The target is a DUF5642 family protein from Mycobacterium, and the sequence used may cover only one domain. A 68-residue minibinder is modelled against a site made up of an exposed strand, adjacent helical surface and nearby loops. Every structure and effect described here is predicted, and none comes from a binding measurement.

Target sequence: VGGVGGVGEVGEVAGTAGTAGIGDPAVASAPVALWGFRPGWTSDPAPCGVLADPAPQPRAVRGLSASGSGGIVYVVATAGAHAGVDPGLLDGCGRWRLTSGHSAATVELVGAPEIPGAVTVGLSASITTAVESGTQTEARAHTFVAYLPDSTAAVTLINDPGSPKPPLSPRYAADLLVATVSELRG

Starting binder: MRRFRFVIDISEDDEALARSPDFREFLRKAREVLIEMARERGEREEWDFELWDSDGRSVSFSAELDPD

Here is the predicted structure of the unmutated complex.
Amino acid sequence: VGGVGGVGEVGEVAGTAGTAGIGDPAVASAPVALWGFRPGWTSDPAPCGVLADPAPQPRAVRGLSASGSGGIVYVVATAGAHAGVDPGLLDGCGRWRLTSGHSAATVELVGAPEIPGAVTVGLSASITTAVESGTQTEARAHTFVAYLPDSTAAVTLINDPGSPKPPLSPRYAADLLVATVSELRG
Amino acid sequence: MRRFRFVIDISEDDEALARSPDFREFLRKAREVLIEMARERGEREEWDFELWDSDGRSVSFSAELDPD
Repeated sequence: VGGVGGVGEVGEVAGTAGTAGIGDPAVASAPVALWGFRPGWTSDPAPCGVLADPAPQPRAVRGLSASGSGGIVYVVATAGAHAGVDPGLLDGCGRWRLTSGHSAATVELVGAPEIPGAVTVGLSASITTAVESGTQTEARAHTFVAYLPDSTAAVTLINDPGSPKPPLSPRYAADLLVATVSELRG
Repeated sequence: MRRFRFVIDISEDDEALARSPDFREFLRKAREVLIEMARERGEREEWDFELWDSDGRSVSFSAELDPD
């Protein structure tokens, strides 16, 4: 059985301890990775998985995370070719599942901000993980993606269900996406 | 006016990433939205930030948002 524990490869993907580099930032920055899924995950229907990995082979990645009460927000911009989003794909991917080992997510399409010149997609993921004690943990993530001609921007908000604070609103993740695209264009 | 403080603990290589013009503009706009979110919650907030790129460089810093 493959390793479990938040890192699918050498445990130093989180080699961000001050001076150590992180693992492969492109892999670690994809929405599916931010949701907690290691490489080797599968989706059902299979075509829907591209929505969780919108820029699988980016030329460059830049990211920002902000952690506070109630959750964490990731903002990731990629450069390079991507497949975009086929409109017919969205028709079949209103609700789909993603699995890897002891983790699973149910992913639903949600509204995304309209951005002129970009295709935008919103995803809401309900994530469960069976831990070593035999119990399950649960998390909610929202990801908003903008597909630009030669780049992507994605914002992922993960709310901490164990926090005593109110959950962070997905509206802020959508607003951050708009701001991110504005910066990329110039 | 609310105080806002950044504390940065970086190496020289990570400092270059933090000072890049593209990331400073990006951070500025993202910061505005994050501050609005903290104000709506109405409490003193401490936020930890990390910036990274595909070359494996990273910088971390924290900010304290005090509604008073």

In the starting model, the binder's second strand pairs with the target strand around Gly63 to Ser67, while its second helix lies against target Leu64, Val75, Leu168, Tyr172, Leu176 and Thr180. All swaps are in the binder. Each variant is built on and compared with the reference, the best design up to that point.

## Variant 1: Glu43Gln/Glu50Ile

Binder Glu43, in a loop, forms a salt bridge with target Lys165, and Glu50 pairs through its backbone with target Ser65. Predicted affinity is essentially unchanged, and the starting design remains the reference. Gln43 only grazes Lys165, and binder Asp22 loses its salt bridge to target Arg62, so these charge pairs appear dispensable. Ile50 keeps the backbone bond.

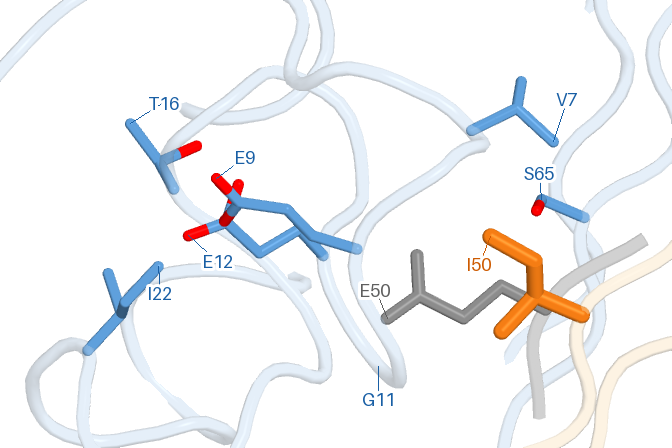
Glu50Ile near target Glu9 and Ser65, with the old side chain gray, the new one orange and target residues blue. Here and below, any dashes link polar atoms that lie close in one sampled model; the text goes by what most predictions agree on, which may be fewer bonds.

## Variant 2: Asp48Glu

Binder Asp48 makes a backbone hydrogen bond with target Ser67. Lengthening its side chain leaves predicted affinity about the same, and the swap is dropped. Glu48 makes the same bond, as expected for a main-chain contact.

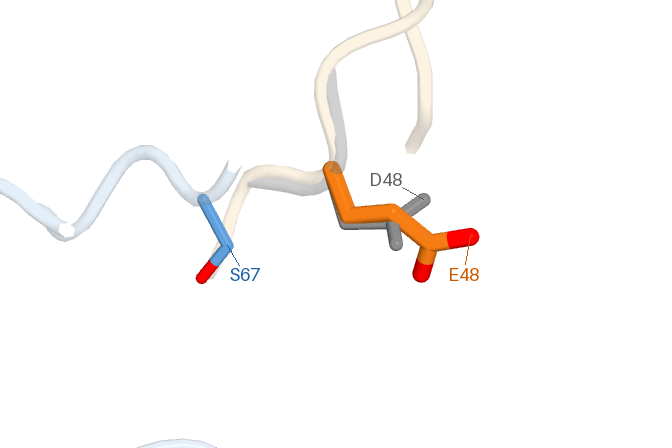
Asp48Glu beside target Ser67.

## Variant 3: Phe26Tyr/Ala30Tyr

In the binder's second helix, Phe26 rests on target Leu64, Val75 and Thr180, while Ala30 scarcely reaches target Leu176. The pair has no clear effect on predicted affinity and is not kept. Tyr26 contacts target Leu64 and Glu183. Tyr30 covers Leu64, Val75, Leu176 and Thr180 and hydrogen-bonds to Thr180, so it may largely be taking over surface that Phe26 already covered.

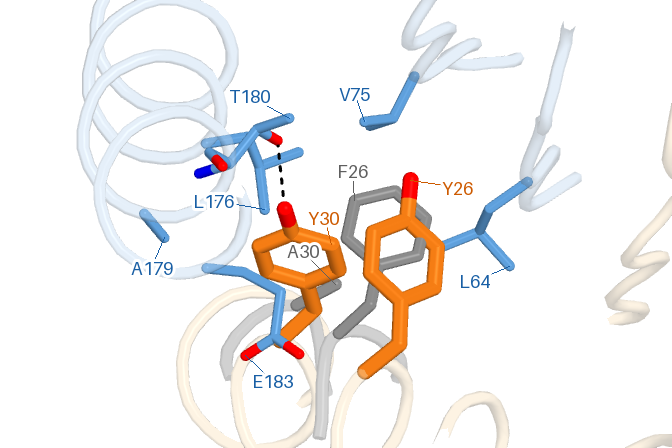
Phe26Tyr/Ala30Tyr against target Leu64, Val75, Leu176, Thr180 and Glu183.

## Variant 4: Met37Ala

Farther along that helix, binder Met37 lies against target Leu168 and Tyr172. Predicted affinity holds steady, so the reference keeps methionine. Ala37 still touches Tyr172, but neither it nor binder Arg41 packs against Leu168. The long side chain seems to offer little net benefit in this setting.

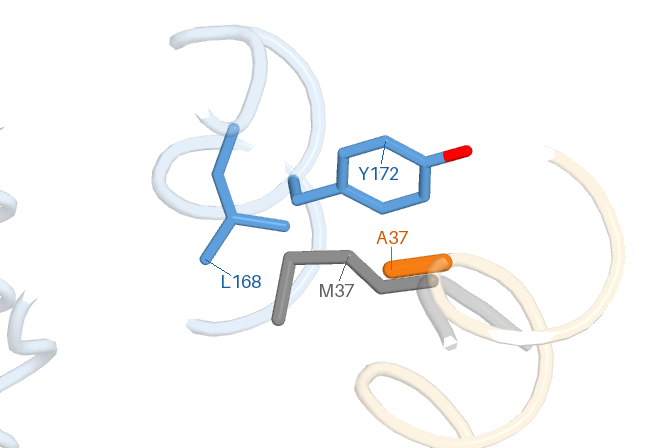
Met37Ala beside target Leu168 and Tyr172.

## Variant 5: Glu50Tyr

Binder Glu50 engages target Ser65 through its backbone. With tyrosine here, predicted affinity again stays level, and the reference stands. Tyr50 retains the bond and leans on target Glu9, while binder Trp52 gains contact with target Val76. The tolerance of glutamate, isoleucine and tyrosine suggests that position 50 serves mainly for strand pairing.

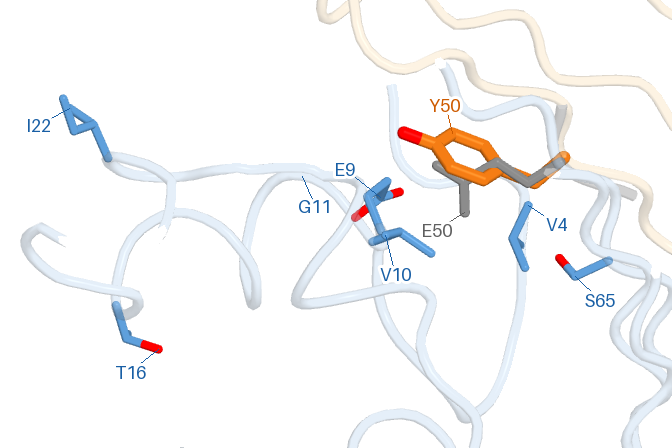
Glu50Tyr near target Glu9 and Ser65.

## Variant 6: Trp52Thr

Binder Trp52 lies across target Gly63, Leu64 and Ser65, hydrogen-bonds to target Ser29 and pairs with the Gly63 backbone. Predicted affinity decreases, and the swap is rejected. The model finds no reliable binding arrangement, so new contacts cannot be assigned. Glycine leaves room for a broad ring to lie against the strand, and threonine is probably too small to fill it.

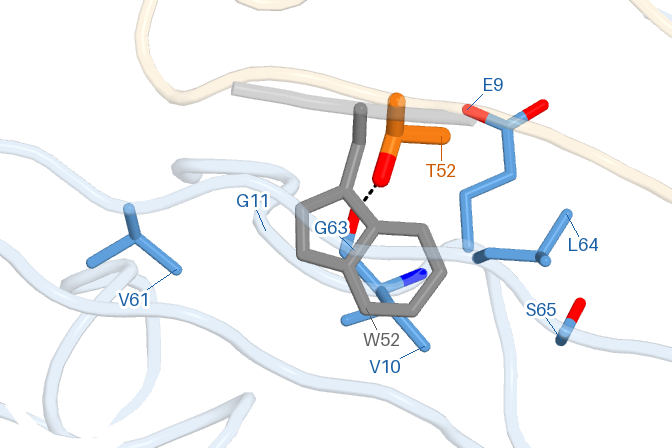
Trp52Thr near target Val61, Gly63, Leu64 and Ser65.

## Variant 7: Trp52Val

Valine now replaces the same binder tryptophan, which covers target Gly63 to Ser65. This also decreases predicted affinity, and tryptophan stays. The binder's placement is again uncertain. Valine is nonpolar and well suited to strands, so the likely shortfall is in size or shape.

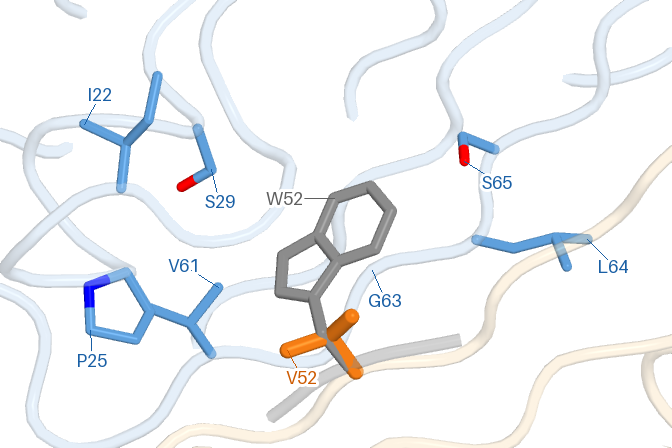
Trp52Val near target Pro25, Ser29, Gly63 and Leu64.

## Variant 8: Ala30Met

Binder Ala30 makes only glancing contact with target Leu176. No appreciable change in predicted affinity follows, and the swap is set aside. Met30 reaches target Leu64, Val75 and Leu176, a good chemical match for methionine. As in variant 3, filling this space brings no net gain, and the contacts do not show why.

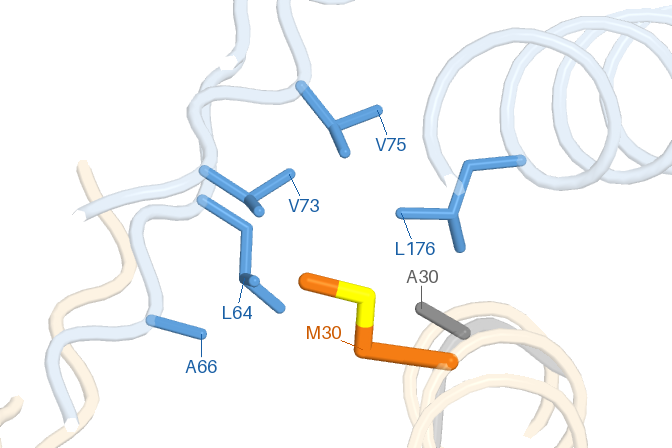
Ala30Met facing target Leu64, Val75 and Leu176.

## Variant 9: Val33Ile/Leu51Met

Binder Val33 sits on target Tyr172 and Leu176, and binder Leu51 on target Leu64. Predicted affinity is comparable to that of the reference, which is retained. Ile33 keeps only the Leu176 contact, and Met51 just brushes target Arg62, Gly63 and Leu64. Both swaps preserve nonpolar character, which may be why the looser packing is tolerated.

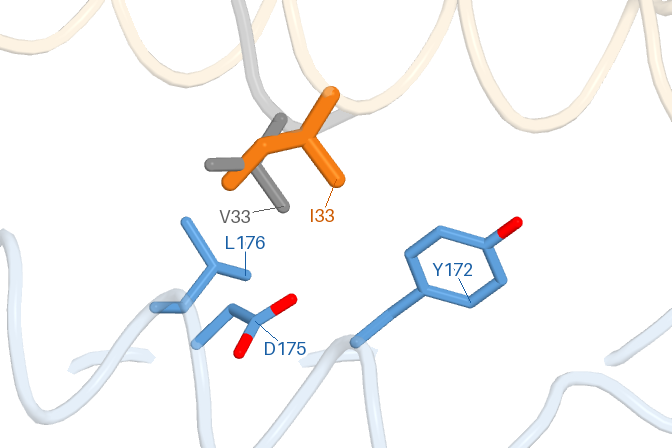
Val33Ile near target Tyr172, Asp175 and Leu176.

## Variant 10: Ser20Trp

Ser20, in a binder loop, has no lasting contact with the target. Tryptophan leaves predicted affinity much as it was and is not adopted. The ring settles against target Arg62, but binder Asp22 loses its salt bridge to that arginine, so one interaction may simply replace the other.

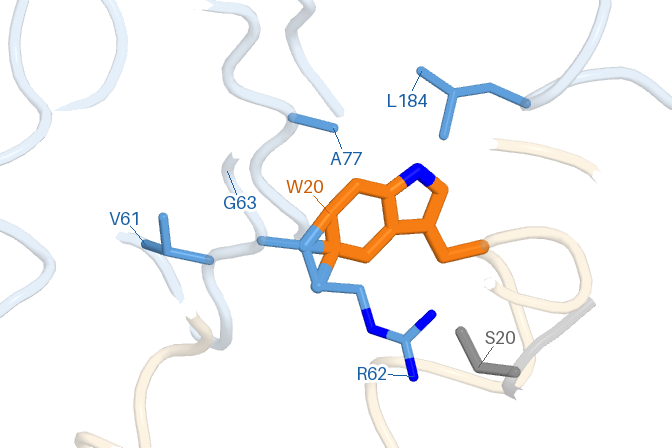
Ser20Trp near target Val61, Arg62 and Leu184, with the old binder laid onto the new pose.

## Variant 11: Phe26Met/Trp52Phe

Binder Phe26 contacts target Leu64, Val75 and Thr180, while binder Trp52 covers target Gly63 to Ser65 and bonds to Ser29. Predicted affinity increases, and this variant becomes the reference.

Met26 lies against target Arg62 and Gly63. Phe52 packs against target Ala28, Gly63 and Leu64 and keeps the backbone bond, but not the bond to Ser29. Binder Glu40 also loses its polar links to target Arg171 and Tyr172. A compact ring and a flexible methionine may fit the strand better, although neither swap can be credited separately.

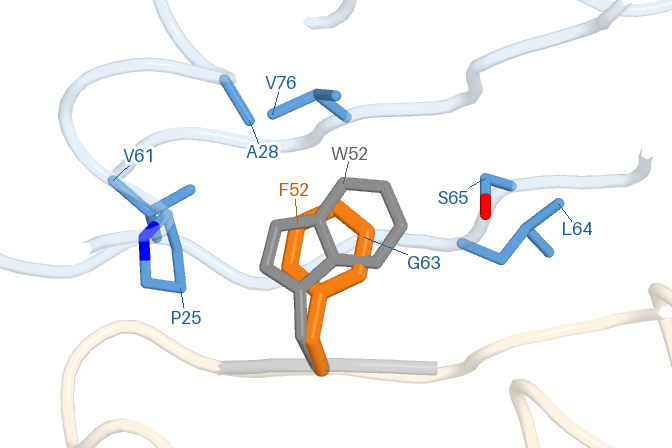
Trp52Phe near target Ala28, Gly63 and Leu64.

## Variant 12: Glu45Leu/Phe52Met

In the current reference, binder Glu45 forms a salt bridge with target Lys165, and Phe52 rests on target Ala28, Gly63 and Leu64. Predicted affinity decreases sharply, and both swaps are discarded. No dependable model of the complex emerges. Loss of the ring would fit the threonine and valine results at position 52, but loss of the charge at 45 may also contribute.

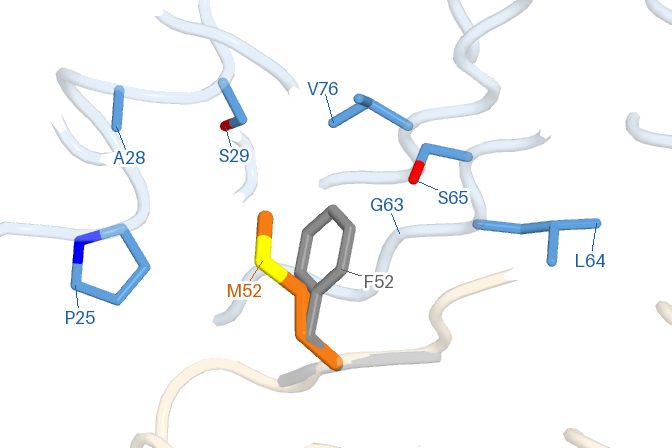
Phe52Met near target Ala28, Gly63, Leu64 and Ser65.

## Variant 13: Leu51Ala

Binder Leu51 packs against target Leu64. Trimming it decreases predicted affinity, so leucine is kept. Ala51 hardly touches target Gly63 and Leu64, and binder Met26 leaves target Arg62. Binder Glu25 gains contact with target Glu183, and Glu40 recovers its links to target Arg171 and Tyr172, without making up the loss. Since methionine was tolerated in variant 9 with similarly light contact, bulk here may also support the binder's own packing.

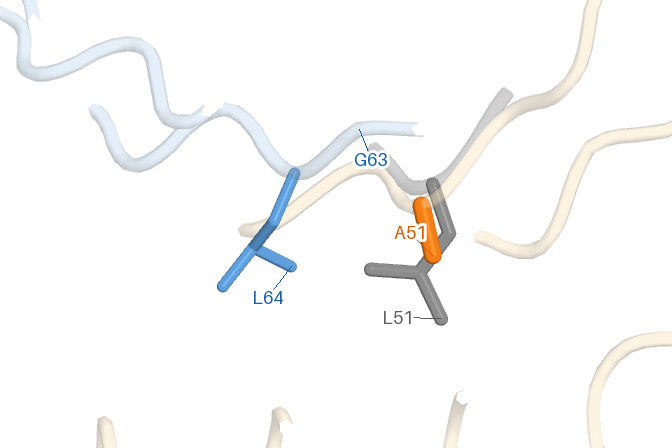
Leu51Ala beside target Gly63 and Leu64.

## Variant 14: Arg41Leu

Binder Arg41, on the second helix, hydrogen-bonds to the backbone of target Pro166 and lies against Leu168. The result is a decrease in predicted affinity, and arginine stays. The model cannot place this variant with confidence. Leucine is shorter and has no side-chain hydrogen-bond donor, so it plausibly fails to anchor the helix to this target loop.

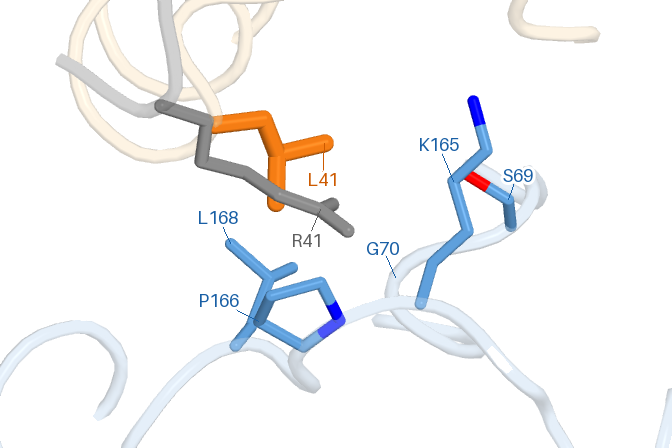
Arg41Leu near target Lys165, Pro166 and Leu168.

## Variant 15: Met37Ala

The swap from variant 4 returns, now alongside Met26 and Phe52, in a reference where binder Met37 contacts only target Tyr172. Predicted affinity increases substantially, making this the new reference.

Ala37 touches both target Leu168 and Tyr172, and binder Glu40 also reaches Leu168. Farther away, binder Lys29 gains contact with target Leu64 and a salt bridge to target Glu183. The small side chain may let the helix seat more closely. Because the same swap was neutral earlier, its benefit appears to depend on the changes at 26 and 52.

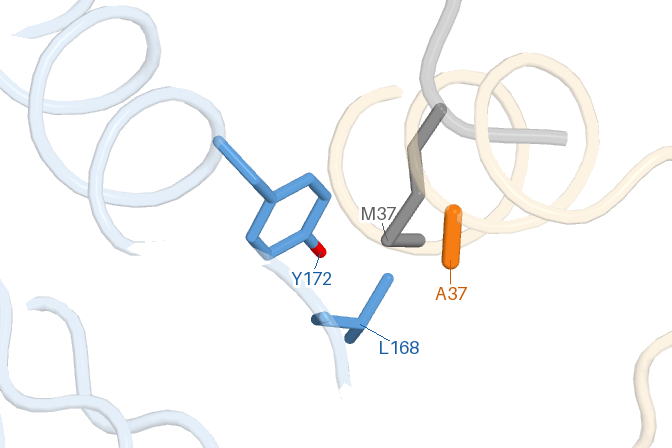
Met37Ala next to target Leu168 and Tyr172.

## Variant 16: Lys29Ile

Binder Lys29 now stretches across target Leu64, Val75 and Thr180, with a hydrogen bond to Thr180 and a salt bridge to Glu183. With isoleucine, predicted affinity increases, and the swap is carried forward.

Ile29 packs against target Leu64, Val75, Glu183 and Leu184. It probably covers this mostly nonpolar patch without the cost of partly burying a charge. Binder Arg28 and Glu32 gain contacts with target Glu183 and Ala179, respectively. The gain comes even though binder Glu36 nears the like-charged target Asp175 and the binder loses its Asp22 salt bridge to Arg62 and its Ala37 contact with Leu168.

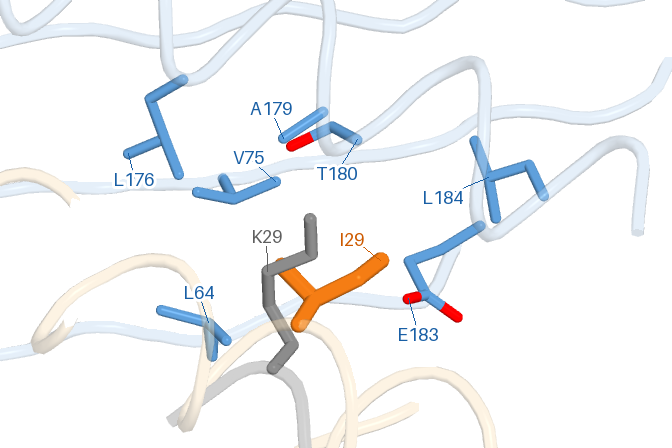
Lys29Ile facing target Leu64, Val75, Glu183 and Leu184.

## Variant 17: Glu15Gln

Glu15, on the binder's first helix, makes no persistent target contact. Removing its charge leaves predicted affinity effectively unchanged, and the reference stands. Gln15 likewise stays clear of the interface.

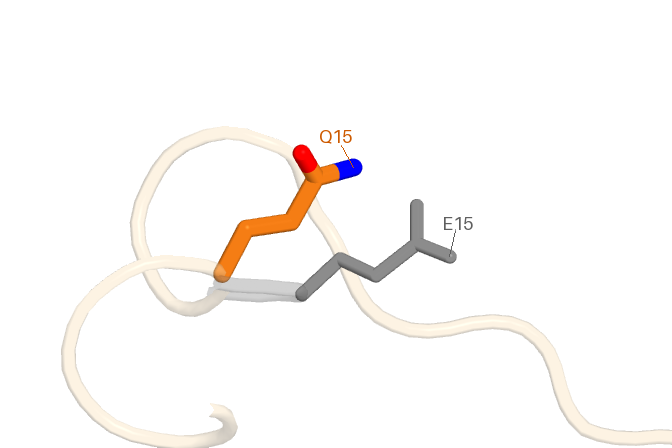
Glu15Gln, with no target residue close enough to be drawn.

## Final design and target preferences

The best design is variant 16, which carries Phe26Met/Lys29Ile/Met37Ala/Trp52Phe. Its interface is modelled with confidence, and its predicted affinity is far above that of the start.

Final binder: MRRFRFVIDISEDDEALARSPDFREMLRIAREVLIEAARERGEREEWDFELFDSDGRSVSFSAELDPD

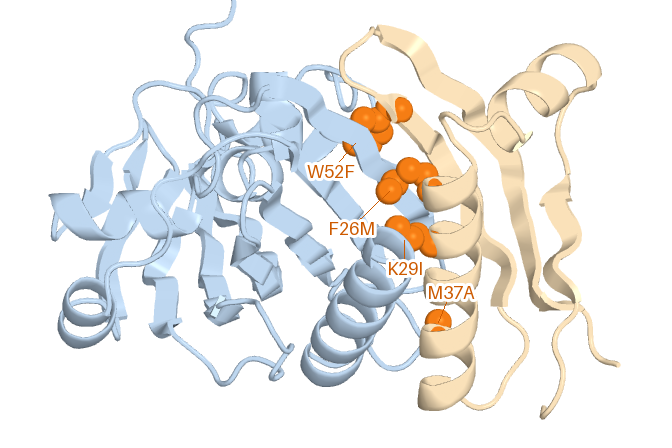
The whole final complex, with the target pale blue, the binder pale orange and side chains that differ from the start as orange spheres.

The predictions favor a binder strand whose backbone at positions 48, 50, 52 and 54 pairs with target Ser67, Ser65, Gly63 and Val61. The side chains tried at 48 and 50 make little difference. Position 52 appears to need an aromatic ring over target Gly63 and Leu64, with phenylalanine preferred when combined with Met26. Position 51 suits a sizeable nonpolar residue such as leucine.

On the binder helix, the predictions favor isoleucine at 29 against target Leu64, Val75 and Leu184, and a nonpolar residue at 33 against target Leu176. Alanine suits 37 beside target Tyr172 once Met26 and Phe52 are present, and arginine at 41 reaches the target loop backbone at Pro166.

The swaps to avoid are small side chains at 51 or 52, leucine at 41, and the combination Glu45Leu/Phe52Met. Extra bulk at 20, 30 or 50 brings no predicted gain in the starting design, and several salt bridges prove expendable in the models. Overall, the predictions favor strand pairing and well-fitted nonpolar packing over simply adding contacts.